Mutating a minibinder against a Sphingomonas hemerythrin domain

The target is a hemerythrin domain-containing protein from an unclassified Sphingomonas: MSHHSLERLIGDHRRIVALATALADAAVDPHQRPHQLRDAVDGLLEAVIPHLANGDRDIYPRLLACNDDPDARAAHDAIRRFEGAAVDWLGYGAHWHEEAIMRDRAGFAEATAQLIDQLHARMRSENELLYPLALQASAIRLRA

The starting binder has 87 residues: MSIFDFEIDENDTEEEKKEKEILEAIYNVEELGKLSYKLAKAEIKSILRKGNSEESIEKILKLIASFKKFVEIMLINLSDYIAEVLN

Predicted complex (target, then binder):
Amino acid sequence: MSHHSLERLIGDHRRIVALATALADAAVDPHQRPHQLRDAVDGLLEAVIPHLANGDRDIYPRLLACNDDPDARAAHDAIRRFEGAAVDWLGYGAHWHEEAIMRDRAGFAEATAQLIDQLHARMRSENELLYPLALQASAIRLRA
Amino acid sequence: MSIFDFEIDENDTEEEKKEKEILEAIYNVEELGKLSYKLAKAEIKSILRKGNSEESIEKILKLIASFKKFVEIMLINLSDYIAEVLN
């Protein structure tokens, strides 16, 4: 499909917010075992990485091609700020295998909180700026 | 689960299909705004815990301006979409 729908993107965000909240809570709970934490990481990665890659590949290049108003510049700045997020999540997943979590629980919690904060900032910018502009540019549709 | 059923039924009239398309679009815009409000509310609470500095006020005003921009753009998008469906 050459176009994504707002309906699907909203579904992605709803699922990602739920998984990120659960992981953030679990990361600071001393009763969570490392394998439980890794399972939660895997669940979030499965939702986040395809979502970010789809935006970066299929939506945002079309917005970067537009240059004709102040909203276009704000969109360009936002896209530049979030550049590399998918790579960061891949690196996080590759680094924080079960033994790494066990060995450095505090470092895991800090890295997790930092990436979730960045993810929340991207999702809010997508909701309030990037997706509305993508609709105007016909890079996405309101419904499938 | 939505309280509206937007699935197109093969027995729907053309008018019923158009109504479902328009209602679904409105529902999706509302959901996008609800998610954005949820994220912004958490951020505003965090900002206010730090007190009422000039920097904190500026951050909150930027959040409000961002949401205002969303409403402006989405009203145009919905209007254009509704016109397309009715044609």

The binder lays two helices against a mostly helical site. The first runs past the target's Ile10, Arg14, His120 and Arg124, the second past Glu128, Pro132 and Leu135, and both reach Arg143 in a loop. All structures and binding effects here are inferred by computation, not observed.

Every mutation is in the binder, and the partners named for it belong to the target. Each mutant is built on, and compared with, the incumbent, the best design so far.

Ser36 hydrogen-bonds to Glu128, and Ile73 rests on Pro132, Leu133 and Gln136. How does S36F+I73L affect affinity?

Result: Predicted affinity falls sharply, and no reliable complex emerges. Phenylalanine cannot make serine's bond and leucine branches differently, so either could be responsible.

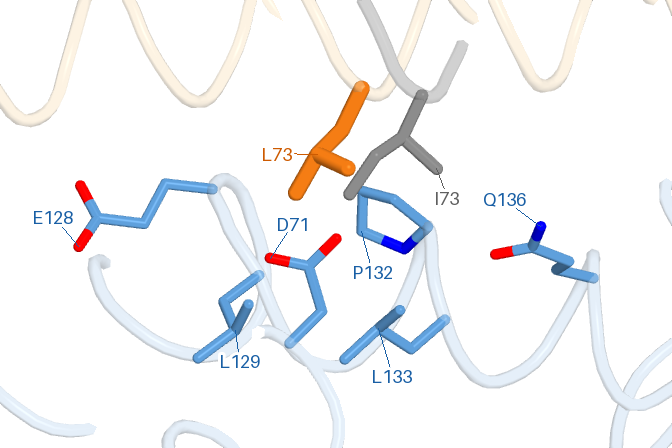
I73L beside the target's Pro132, Leu133 and Gln136, with the old side chain gray, the new one orange and target residues blue. These views use one predicted model apiece and draw its polar contacts as dashes; a bond that most other predictions lack is treated as absent in the text.

Leu32 nestles against Leu6, Ile10 and Asn127, while Leu63 touches Arg124. Would L32Y+L63T be a gain or a loss?

Result: A large predicted loss, with no convincing placement. Tyrosine may crowd its patch, or threonine may offer too little nonpolar surface.

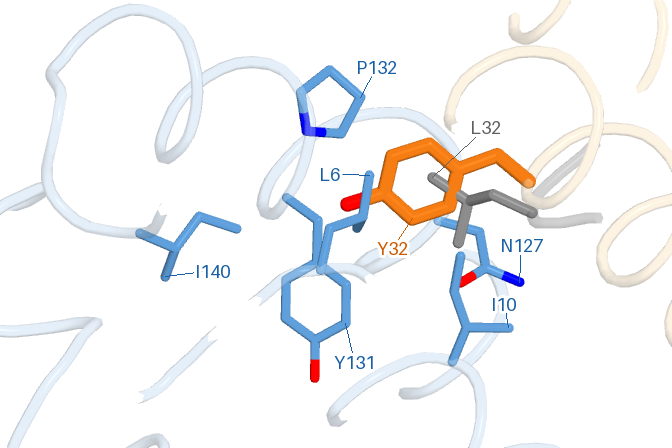
L32Y with the target's Leu6, Ile10 and Asn127.

Ser36 bonds to Glu128, and Tyr81 lies on Leu142 and Arg143. Is S36A+Y81W harmful or helpful?

Result: Very harmful, apparently, as the modelled docking becomes uncertain. Alanine needs no extra room, so the missing hydroxyl or the larger tryptophan ring is the likelier trouble.

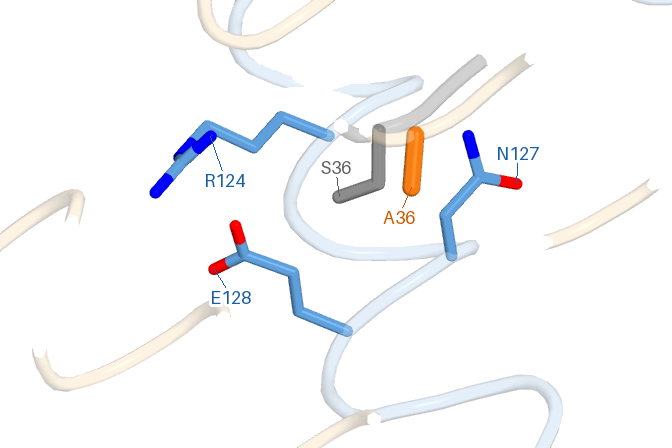
S36A with the target's Arg124, Asn127 and Glu128.

Leu35 leans on Arg14. Does the L35H mutant bind less or more avidly than the incumbent?

Result: Far less avidly, by prediction. This mutation alone leaves the pose unresolved. Arginine's stem is nonpolar, and leucine probably fits it better than a flat, polar ring does.

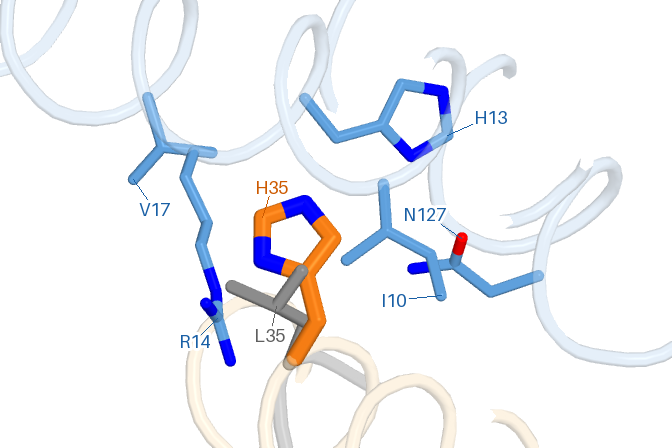
L35H with the target's Ile10, His13 and Arg14.

Take Leu35, on Arg14, together with Ile73, on Pro132, Leu133 and Gln136. What does L35Y+I73V do to affinity?

Result: Computed affinity drops steeply, without a trustworthy structure. Position 35 may dislike rings generally, though valine also removes a carbon from the other contact.

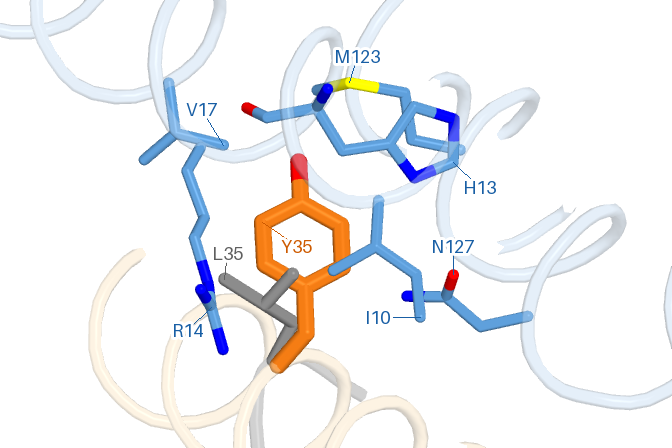
L35Y with the target's Ile10, Arg14 and Val17.

Ala42 has no lasting partner, and Leu63 meets Arg124. Is A42L+L63I a gain or a loss?

Result: A predicted gain, and this becomes the incumbent. Leu42 reaches His120, while Ile63 retains Arg124. Elsewhere, Ala25 meets Leu142, Phe67 meets Glu128 and Asn77 bonds to Gln136, though Ile73 leaves Gln136. Filling space beside the target's histidine plausibly helps, but neither mutation is tested alone.

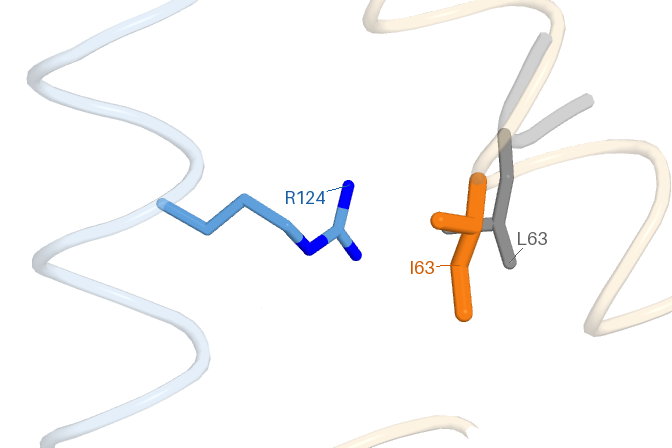
L63I with the target's Arg124.

Ile63 now touches Arg124, and Phe67 touches Glu128. Does I63Q+F67N harm or help?

Result: It is predicted to harm greatly, leaving no dependable pose. Two polar amides replace hydrophobic side chains, perhaps weakening both the interface and the binder's own core.

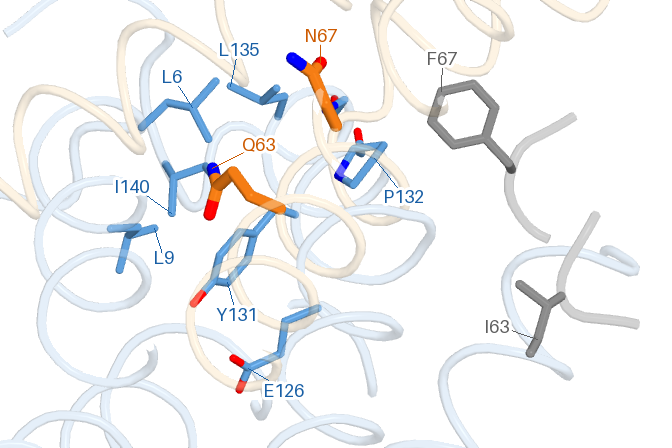
I63Q+F67N overlaid on the incumbent's pose, with target residues including Tyr131, Pro132 and Leu135.

Leu42 sits against His120, and Tyr81 against Leu142. Will L42Y+Y81H bind less or more avidly?

Result: Much less avidly in the model, which cannot settle on a complex. Tyrosine may overfill position 42, or histidine may cover the target's leucine poorly.

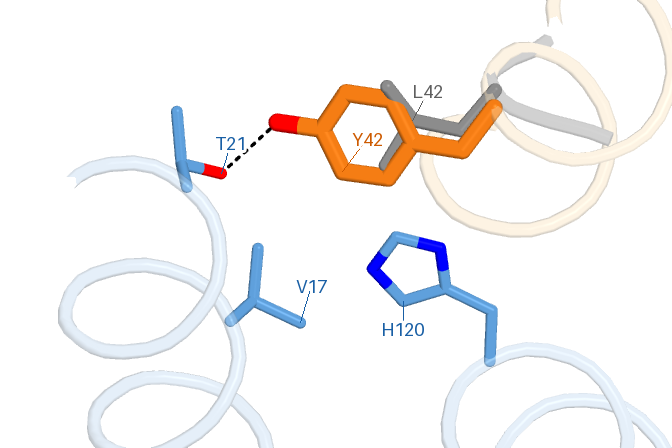
L42Y with the target's Val17, Thr21 and His120.

Glu43 forms a salt bridge with Arg124, and Tyr81 covers Leu142. How does affinity respond to E43L+Y81R?

Result: Predicted affinity decreases greatly, and the placement is doubtful. Leucine gives up the charge pairing, while the new arginine might be repelled by the target's Arg143.

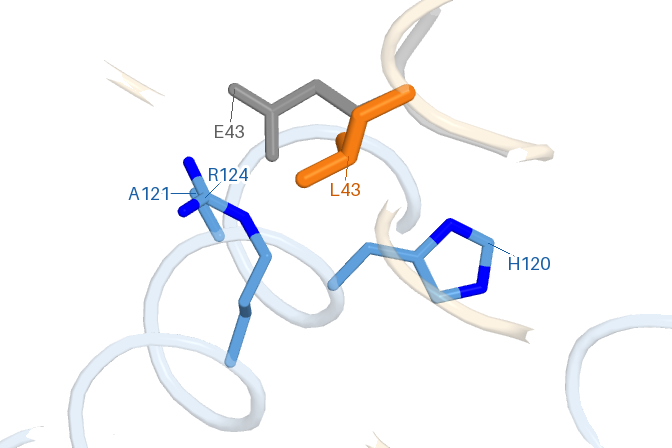
E43L overlaid on the incumbent's pose, with the target's His120, Ala121 and Arg124.

In the incumbent, Ser36 bonds to Asn127 and touches Glu128, whereas Ile76 only grazes Gln136. Would S36Y+I76N bring a gain or a loss?

Result: A heavy computed loss, with no clear binding arrangement. Tyrosine holds its hydroxyl much farther out than serine and may not fit, though asparagine could also weaken its helix.

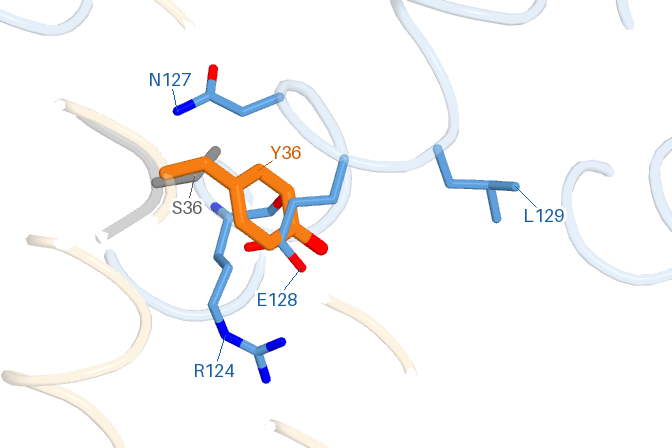
S36Y overlaid on the incumbent's pose, with the target's Arg124, Asn127 and Glu128.

Leu39 contacts His120, Met123 and Arg124. Is L39I harmful or helpful?

Result: Helpful, according to the prediction, and it is carried forward. Ile39 keeps His120 and Met123 but trades Arg124 for Val17. Ser36 shifts its hydrogen bond from Asn127 to Glu128 while still touching Asn127, and Glu43 gains His120. Branching nearer the backbone seems to suit the nonpolar surface of the target's valine and methionine.

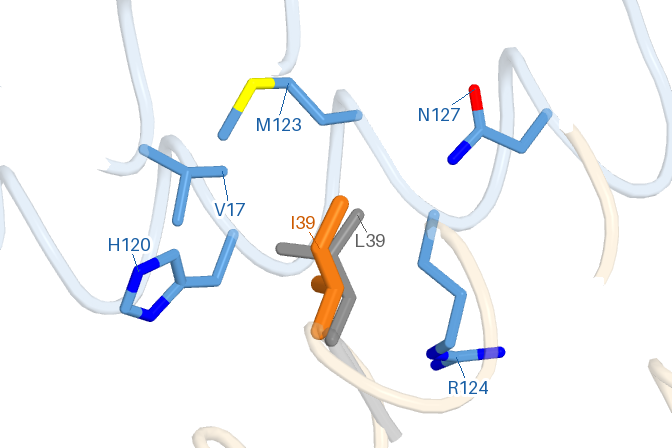
L39I with the target's Val17, His120, Met123 and Arg124.

Leu32 lies among Leu6, Ile10 and Asn127, and Ser66 hydrogen-bonds to Glu128. Does L32M+S66A bind less or more avidly?

Result: Far less avidly, the computation suggests, and no pose is secure. Flexible methionine may fit less snugly, and alanine cannot bond to the target's glutamate. Their shares cannot be separated.

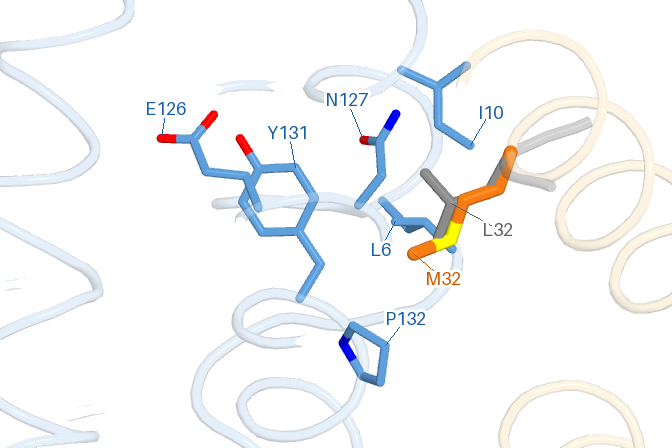
L32M with the target's Leu6, Ile10 and Asn127.

Ala40 just brushes Arg124, while Phe70 spans Glu128 and Pro132. What is the effect of A40W+F70I on affinity?

Result: Modelled affinity falls a long way, with the docking undetermined. Aromatic rings pack well against proline, so isoleucine may be a poor substitute. Tryptophan may also be too bulky.

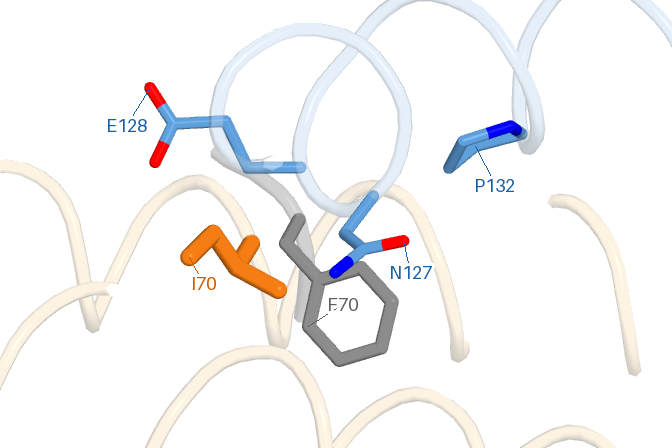
F70I with the target's Asn127, Glu128 and Pro132.

Glu43 touches His120 and pairs with Arg124, and Phe70 still covers Glu128 and Pro132. Is E43D+F70L a gain or a loss?

Result: A large expected loss, with no credible complex. Charge and hydrophobicity are preserved, which suggests that glutamate's reach, phenylalanine's ring or both matter.

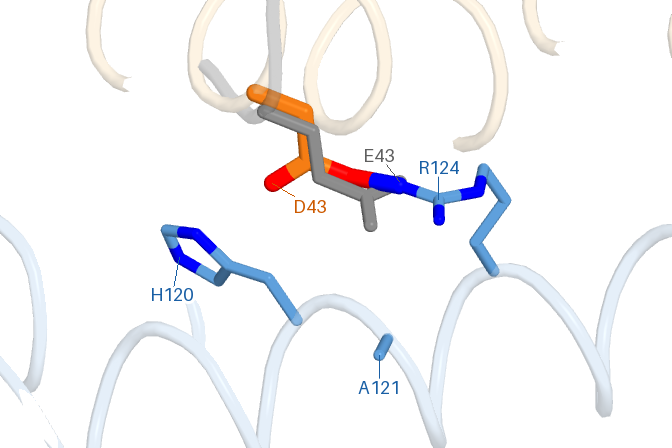
E43D with the target's His120, Ala121 and Arg124.

Asn77 hydrogen-bonds to Gln136 and the backbone of Pro132. Is N77D harmful or helpful?

Result: Strongly harmful, as modelled. Asp77 finds no steady partner. Lys38 gains Val17, but Glu21 loses its packing on Arg143, Leu32 leaves Leu6, and Asn28 loses a bond to the Leu142 backbone. Aspartate probably fares badly because it brings a negative charge toward a backbone carbonyl and nonpolar neighbors.

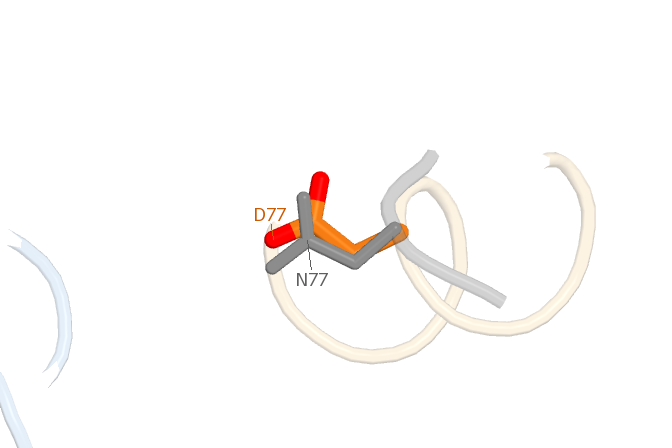
N77D, with the incumbent overlaid on the mutant's pose.

Glu24 pairs with Arg143 but lies near the like-charged Glu7, and Asn77 bonds to Pro132 and Gln136. Does E24K+N77V bind less or more avidly?

Result: More avidly, by prediction, making it the incumbent. Lys24 has no steady contact, and Val77 packs against Leu135 and Gln136. Asn28 loses its bond to Leu142, and Leu35 leaves Ile10. Relieved repulsion, nonpolar packing or both may outweigh the lost polar interactions. Since valine cannot make asparagine's bonds either, aspartate's problem was probably its charge.

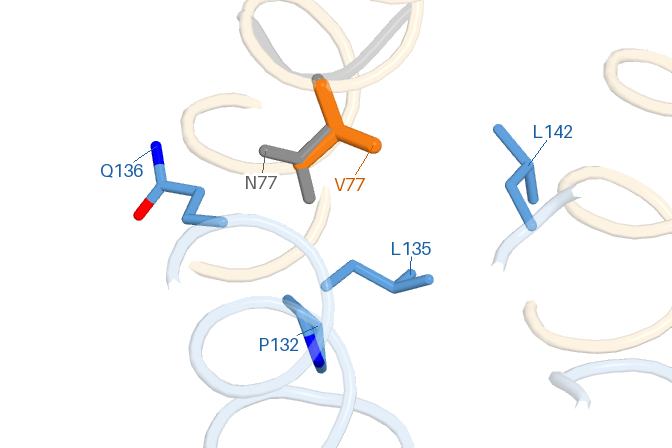
N77V with the target's Pro132, Leu135 and Gln136.

Ser36 touches Asn127 and bonds to Glu128, while Ile73 contacts Pro132, Leu133 and Gln136. How does S36E+I73S change affinity?

Result: Predicted affinity decreases markedly, with no well-defined pose. The new glutamate may repel the target's Glu128, and serine strips away hydrophobic bulk.

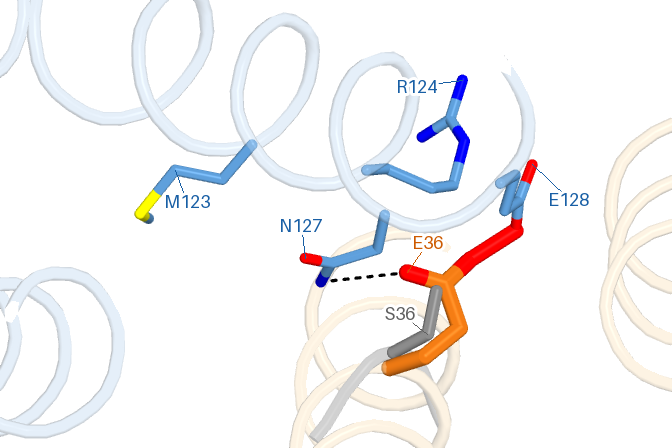
S36E with the target's Arg124, Asn127 and Glu128.

The best design overall carries E24K+L39I+A42L+L63I+N77V. It is predicted to bind far better than the starting binder, through a confidently modelled interface: MSIFDFEIDENDTEEEKKEKEILKAIYNVEELGKLSYKIAKLEIKSILRKGNSEESIEKILKIIASFKKFVEIMLIVLSDYIAEVLN

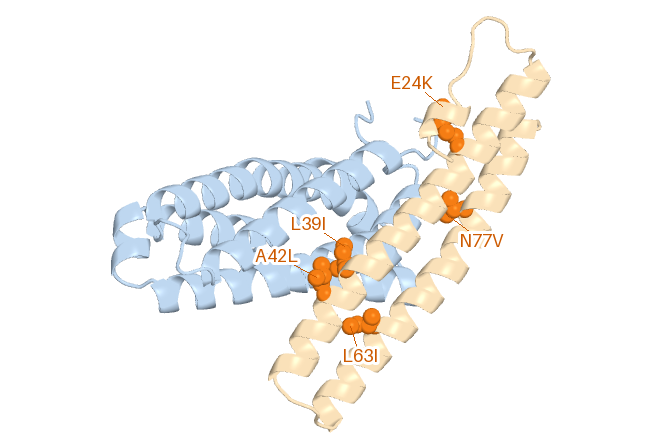
The final complex, with the target pale blue, the binder pale orange and the mutated side chains as orange spheres.

What does this target want? The predictions favor aliphatic side chains along the binder's first helix: Leu32 against the target's Leu6 and Ile10, Leu35 against His13 and Arg14, Ile39 against Val17 and Met123, and Leu42 against His120. On the second helix they favor Ile63 on the target's Arg124, Phe70, Ile73 and Met74 around Pro132, Val77 on Leu135, and Tyr81 on Leu142 and Arg143.

The favored design also offers small hydroxyls, Ser36 and Ser66, to the target's Glu128. Its Glu21, Glu31 and Glu43 pair with the target's Arg143, Arg14 and Arg124, and its Lys50 and Lys69 with Asp117 and Asp71.

The predictions argue most directly against histidine at binder position 35 and aspartate at 77. Replacing Ser36, Leu32, Glu43, Phe70, Ile73 or Tyr81, or making position 63 polar, also looks risky, though that evidence comes only from paired mutations.